User: The target is a DUF3253 domain-containing protein from Actinomycetes.

Target sequence: MPSGAAPEARWCSGACRRAKLTSLDRELESRLRERLATLSASVTLCPSEIARQVGSDGDGHGDWRELMEPTRRAARRLVAEGVAEITQRGAVVDPSTARGPIRIRPAR

Starting binder: QSYSYREIRDWFEDDARDFPDYPALERMFDRVRSRRDADRALAEFRRRYGGVPGARELEDDLLFIFFEVADYKRRNR

Predicted complex (target, then binder):
Amino acid sequence: MPSGAAPEARWCSGACRRAKLTSLDRELESRLRERLATLSASVTLCPSEIARQVGSDGDGHGDWRELMEPTRRAARRLVAEGVAEITQRGAVVDPSTARGPIRIRPAR
Amino acid sequence: QSYSYREIRDWFEDDARDFPDYPALERMFDRVRSRRDADRALAEFRRRYGGVPGARELEDDLLFIFFEVADYKRRNR
Repeated sequence: MPSGAAPEARWCSGACRRAKLTSLDRELESRLRERLATLSASVTLCPSEIARQVGSDGDGHGDWRELMEPTRRAARRLVAEGVAEITQRGAVVDPSTARGPIRIRPAR
Repeated sequence: QSYSYREIRDWFEDDARDFPDYPALERMFDRVRSRRDADRALAEFRRRYGGVPGARELEDDLLFIFFEVADYKRRNR
């Protein structure tokens, strides 16, 4: 009988859900990374470009608009890696506190 | 994230206030009540202003703003 394992395993239901969402998050991040690698340093892109691309490549299960927030999260991970910057109105912003429309560009 | 109407309106004003045809943009914003309305408004913006310098950058912001106001109005109907 499994005893003492439940609290340690423990946060698995969260991990299981994160693993499912992580698959989609990985795809969005990979596409964003690929796109950023082809941009000149002064060019920005809107998250909707990635959301539409991934949404159109899928089976049509979801509205590409539902991918906007996951794409913004992917952009924040790429900022943490040092490969991207997030801007608002032309200024680099702190990804963790930014609210409103953003743009994404390769890190300088 | 769930944004208030005031935040969404402020983002719109910040981007749109200096646009030469601001009254048209304000009417587009005010008419958005659904995601279909947002799509129509963005298509109208692109059709009317797609050749204007800077319009593409504005359209990118309006895409976020119009869909957020559409979602706000859906939640609050």

Expert: All structures and binding changes here are computed predictions rather than experimental observations.

User: In the first trial, is the D61V variant a stronger or weaker binder than this parent sequence?

Expert: Weaker, by prediction, so the change is dropped. The binder's Asp61, in helix 4, rests against target Pro101 and forms a salt bridge with Arg103. Valine cannot pair with that charge, which may be why no reliable pose emerges.

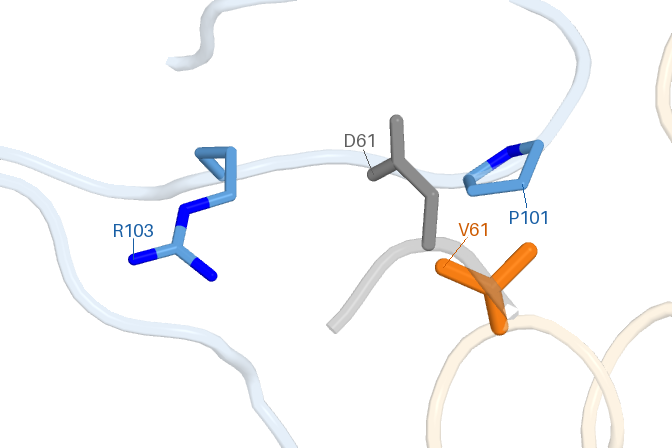
D61V near target Pro101 and Arg103, with the old side chain gray, the new one orange and target residues blue. In every panel, a dashed line is a polar contact in that particular model; only those that persist from model to model count as bonds in the text.

User: What happens to binding with F64Y?

Expert: It likely goes up, and this becomes the parent sequence. Like the phenylalanine before it, Tyr64 in helix 4 lies against target Arg72, Gly100 and Pro101. It keeps the aromatic ring and adds a hydroxyl, though no new contact clearly explains the gain.

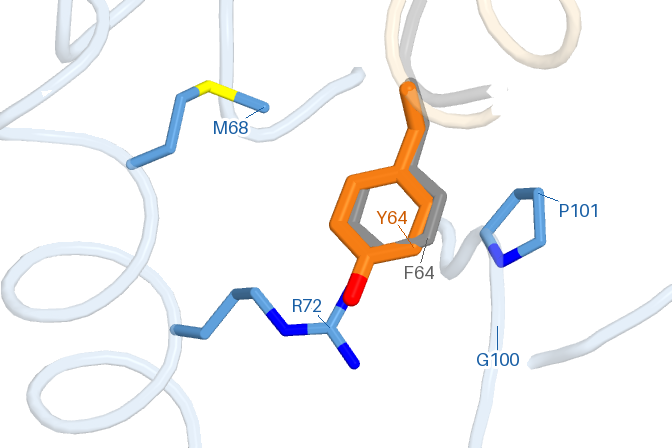
F64Y with target Met68, Arg72, Gly100 and Pro101.

User: Could E57L+F67P weaken the interaction?

Expert: Yes, it likely weakens it greatly, and both are discarded. In the parent, Glu57 has a backbone hydrogen bond with target Arg103, and Phe67 leans on target Arg65. The variant has no dependable pose. Proline may disrupt helix 4, but the changes aren't tested separately.

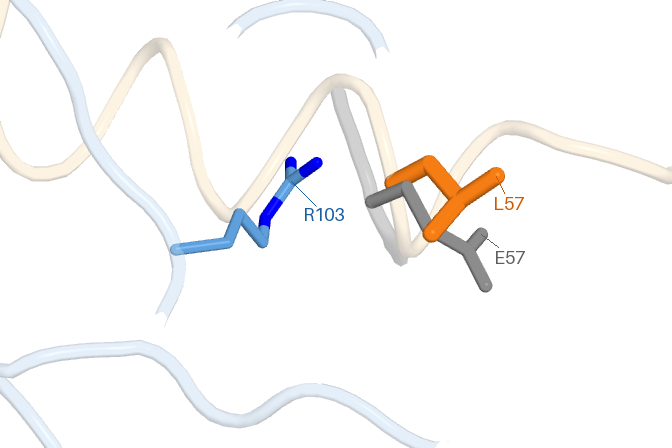
E57L near target Arg103, overlaid on the earlier design's pose.

User: Is the D61F variant stronger or weaker than the parent sequence?

Expert: Much weaker in the model, so Asp61 stays. No convincing complex forms. Like valine, phenylalanine gives up the charge facing target Arg103, and its bulk may also crowd Pro101.

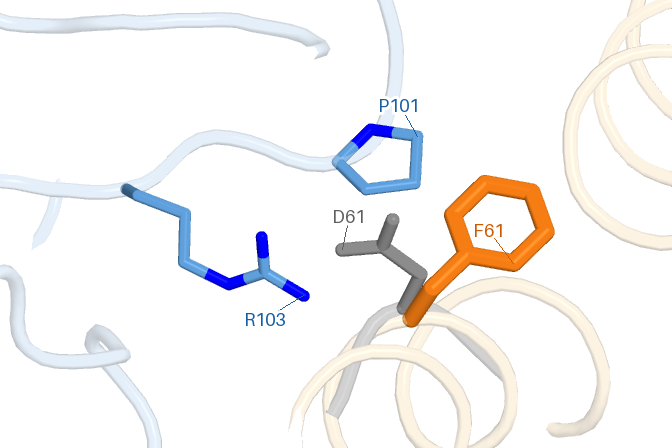
D61F near target Pro101 and Arg103, overlaid on the earlier design's pose.

User: What does Q1R+D14E do to binding?

Expert: It likely goes down, and neither is kept. The binder's Gln1, in the opening loop, only grazes target Arg99, as Asp14 in helix 1 does Arg89. The variant's placement is uncertain. Arg1 might repel Arg99, but either change could be responsible.

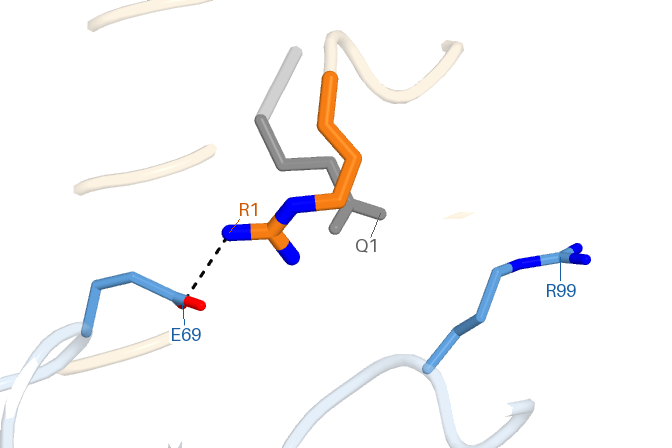
Q1R with target Glu69 and Arg99.

User: Could R35L weaken the interaction?

Expert: Yes, a large loss is predicted, so the parent stands. Arg35, in helix 3, forms a salt bridge with target Asp63. Leucine removes that pairing and leaves no trustworthy pose, though this alone doesn't show that arginine is required.

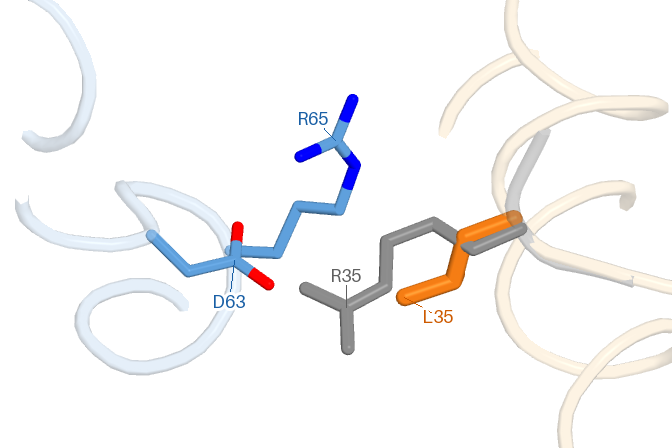
R35L near target Asp63 and Arg65, overlaid on the earlier design's pose.

User: Does L58E make a stronger or weaker binder?

Expert: Weaker, as modelled, and it is set aside. Leu58 in helix 4 hardly reaches target Arg103, so contacts don't explain why the variant's pose is unreliable. A charge here might disturb the binder's own packing.

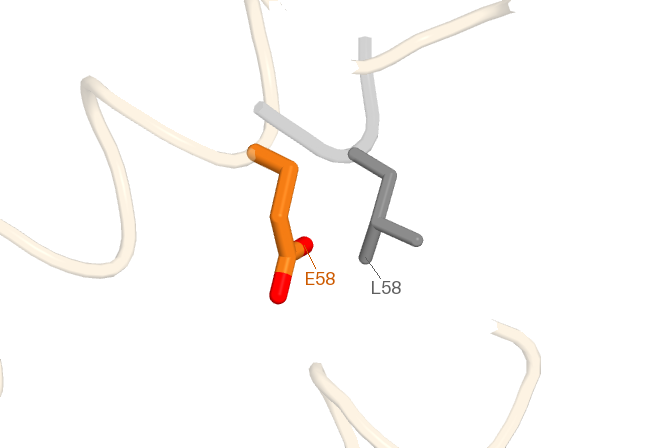
L58E, with no target residue close enough to be drawn.

User: What happens to binding with L63I?

Expert: It likely stays put, and the parent keeps Leu63. Either side chain sits on helix 4 against target Ser48 and Trp64, as suits two similarly sized hydrophobic residues. The binder's Phe67 also reaches Trp64 now, without evident benefit.

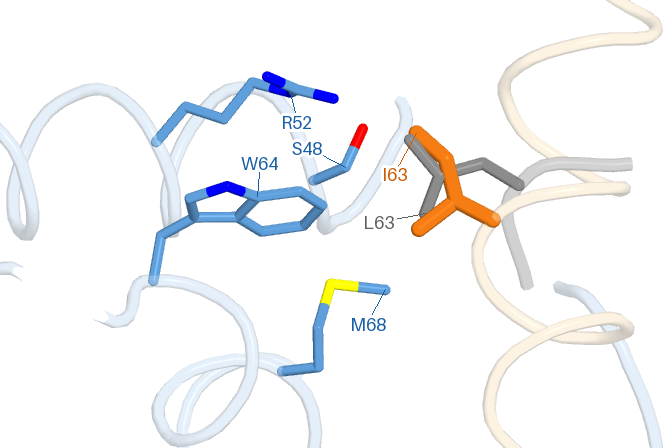
L63I with target Ser48, Arg52, Trp64 and Met68.

User: Could L63E weaken the interaction?

Expert: Unlikely; it should strengthen it greatly, and it joins the parent sequence. Glu63 retains leucine's contact with target Trp64, while its carboxylate hydrogen-bonds to Ser48 and forms a salt bridge with Arg52. Satisfying these polar neighbors probably drives the gain. Elsewhere, binder Phe67 meets Trp64 and binder Arg46 no longer sits near the like-charged Arg52, although Asp15 loses its salt bridge to target Arg89.

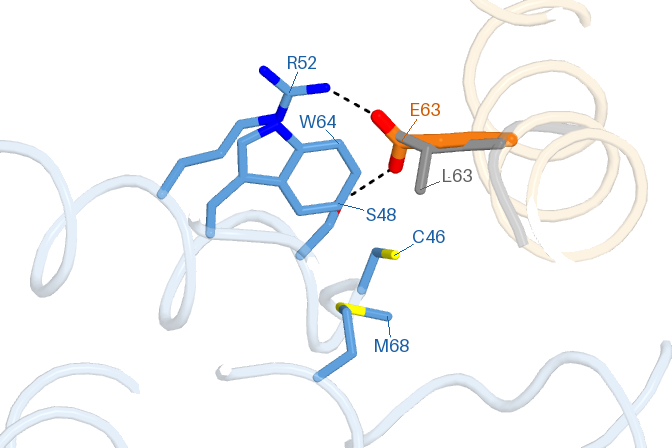
L63E with target Cys46, Ser48, Arg52, Trp64 and Met68.

User: Is E57Q+D61P stronger or weaker than this parent?

Expert: Far weaker by prediction, so neither carries forward. Here Glu57 rests on target Arg103 and Asp61 on Pro101, whereas the variant cannot be placed with confidence. It removes negative charge near Arg103 and puts proline into helix 4, and either could hurt.

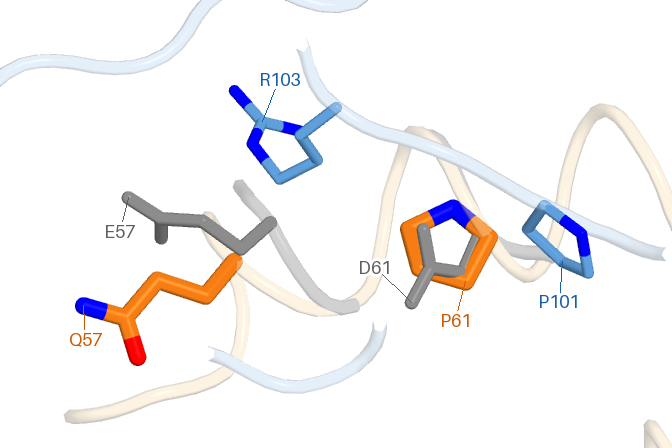
E57Q+D61P near target Pro101 and Arg103, overlaid on the earlier design's pose.

User: What happens to binding in the Y64Q variant?

Expert: It likely falls sharply, so Tyr64 stays. In the current parent its ring nestles among target Met68, Arg72, Gly100 and Pro101. Glutamine yields no reliable pose, suggesting that polarity cannot replace a broad, flat surface.

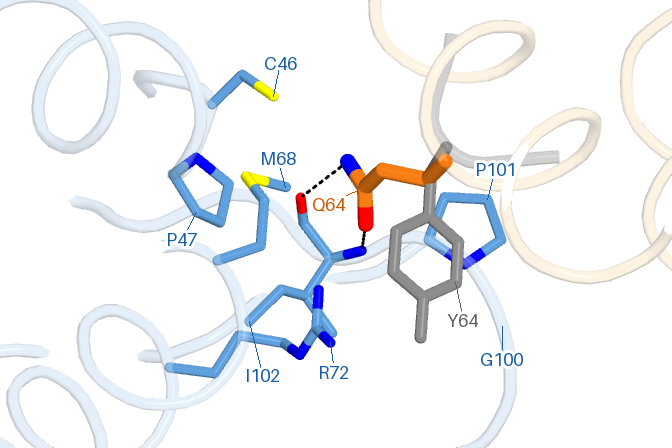
Y64Q with target Cys46, Pro47, Met68, Arg72, Gly100, Pro101 and Ile102.

User: Could D15Y+R35S weaken the interaction?

Expert: Unlikely; it should strengthen it, and both enter the parent sequence. Asp15 in helix 1 only brushes target Arg89 and Pro101, while Tyr15 lies against both and hydrogen-bonds to the Pro101 backbone. Ser35 gives up arginine's salt bridge, by now with target Glu66, and its packing on target Arg65, but also escapes that residue's like charge. Binder Arg17 ends up near Arg89, a possible repulsion. Either change could account for the gain, and Arg35 is evidently dispensable in this setting.

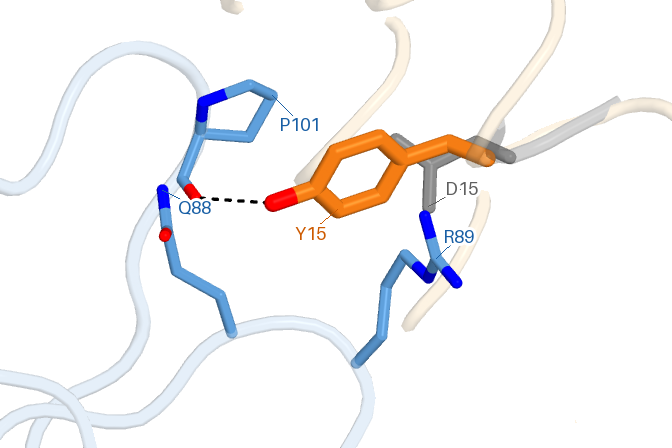
D15Y with target Gln88, Arg89 and Pro101.

User: Does S35Y give a stronger or weaker binder?

Expert: Neither; it is predicted to be about on par, and Ser35 remains. Tyrosine settles against target Arg65, which serine scarcely reaches, yet the added contact brings no clear benefit. Since both a small and a large residue fit, size doesn't explain the earlier leucine result.

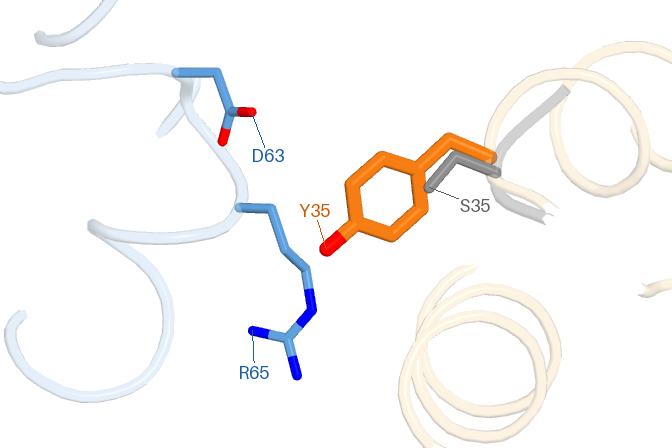
S35Y with target Asp63 and Arg65.

User: What does Y64V do to binding?

Expert: It likely drops steeply, and the parent is unchanged. Valine keeps contact with target Pro101 but loses Met68, Arg72 and Gly100, while binder Tyr3 comes away from target Arg99. Together with the glutamine result, this suggests the site needs an aromatic ring's reach.

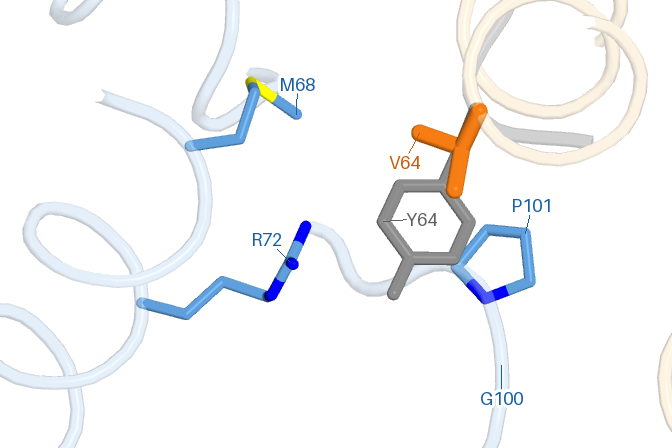
Y64V with target Met68, Arg72, Gly100 and Pro101.

User: Could R17K+E57W weaken the interaction?

Expert: Yes, it likely does, so both are left out. Lys17 in helix 1 still holds a positive charge near target Arg89. Trp57 rests on target Arg103 as glutamate did and adds a backbone hydrogen bond, while Arg103's salt bridge shifts from binder Asp60 to Asp61. Losing Glu57's charge may matter, but the contacts don't settle the cause.

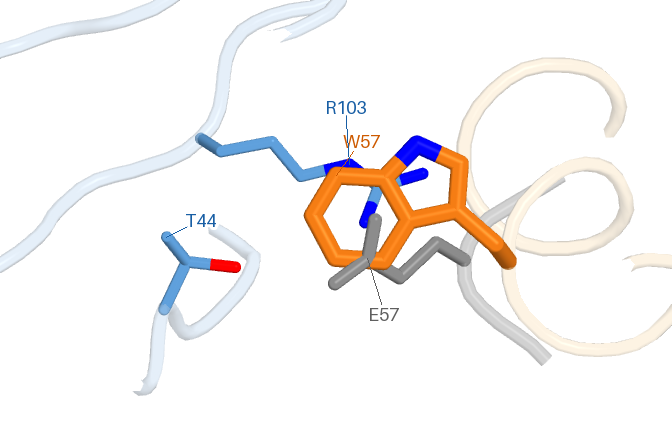
E57W with target Thr44 and Arg103.

User: Is the F67I variant stronger or weaker?

Expert: Weaker in the prediction, so Phe67 stays. Both residues contact target Trp64 and Arg65, but isoleucine may cover them less well than a ring. Binder Trp11 also loses Pro101, and Glu57 loses Arg103. New contacts, including a salt bridge from binder Asp39 to Arg65, apparently don't compensate.

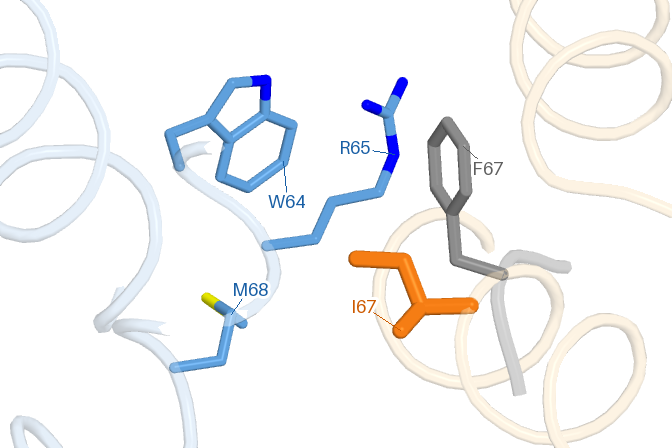
F67I with target Trp64, Arg65 and Met68.

User: What happens to binding with E63Y?

Expert: It likely goes far down, and Glu63 is retained. Glutamate engages target Ser48, Arg52 and Trp64, whereas tyrosine gives no credible pose. The lost salt bridge probably matters, and since uncharged leucine and isoleucine both fit, the ring may also be too bulky.

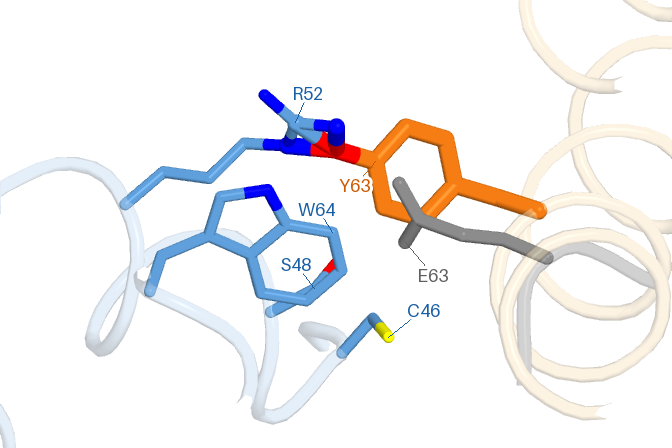
E63Y with target Cys46, Ser48, Arg52 and Trp64.

User: Which design is best overall?

Expert: The one carrying D15Y+R35S+L63E+F64Y. It is predicted to bind far better than the starting design, with a confidently modelled interface.

Final binder: QSYSYREIRDWFEDYARDFPDYPALERMFDRVRSSRDADRALAEFRRRYGGVPGARELEDDLEYIFFEVADYKRRNR

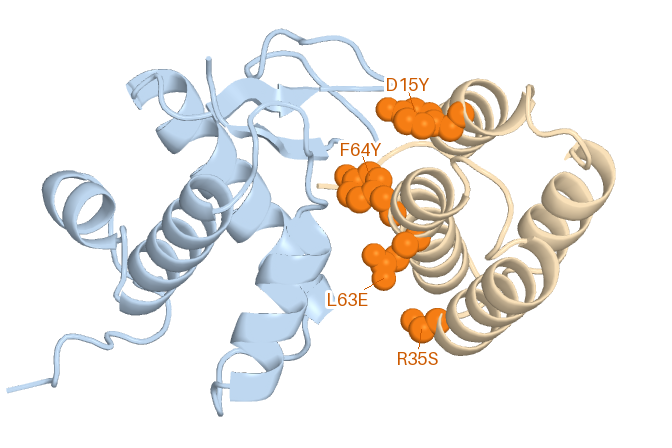
The final complex, with the target pale blue, the binder pale orange and side chains that differ from the start as orange spheres.

User: What does this target want from a binder?

Expert: The predictions favor acidic and aromatic side chains against its arginine-rich surface, with helix 4 carrying much of the interface. Position 63 does best with glutamate, facing target Ser48, Arg52 and Trp64. Position 64 needs a ring, preferably tyrosine, spanning Met68, Arg72, Gly100 and Pro101. Position 67 prefers phenylalanine against Trp64 and Arg65. The binder's Glu57, Asp60 and Asp61 form an acidic patch near target Arg103 and Pro101 that seems worth keeping.

In helix 1, Glu7 pairs with target Arg99 and Trp11 covers Arg99 through Pro101, though neither is varied. Tyr15 fits against Arg89 and Pro101, but its benefit is seen only together with Ser35.

The predictions argue against valine or phenylalanine at 61, glutamate at 58, tyrosine at 63, smaller nonaromatic residues at 64 or 67, and leucine at 35. Proline in helix 4 also looks risky, though it appears only in paired changes.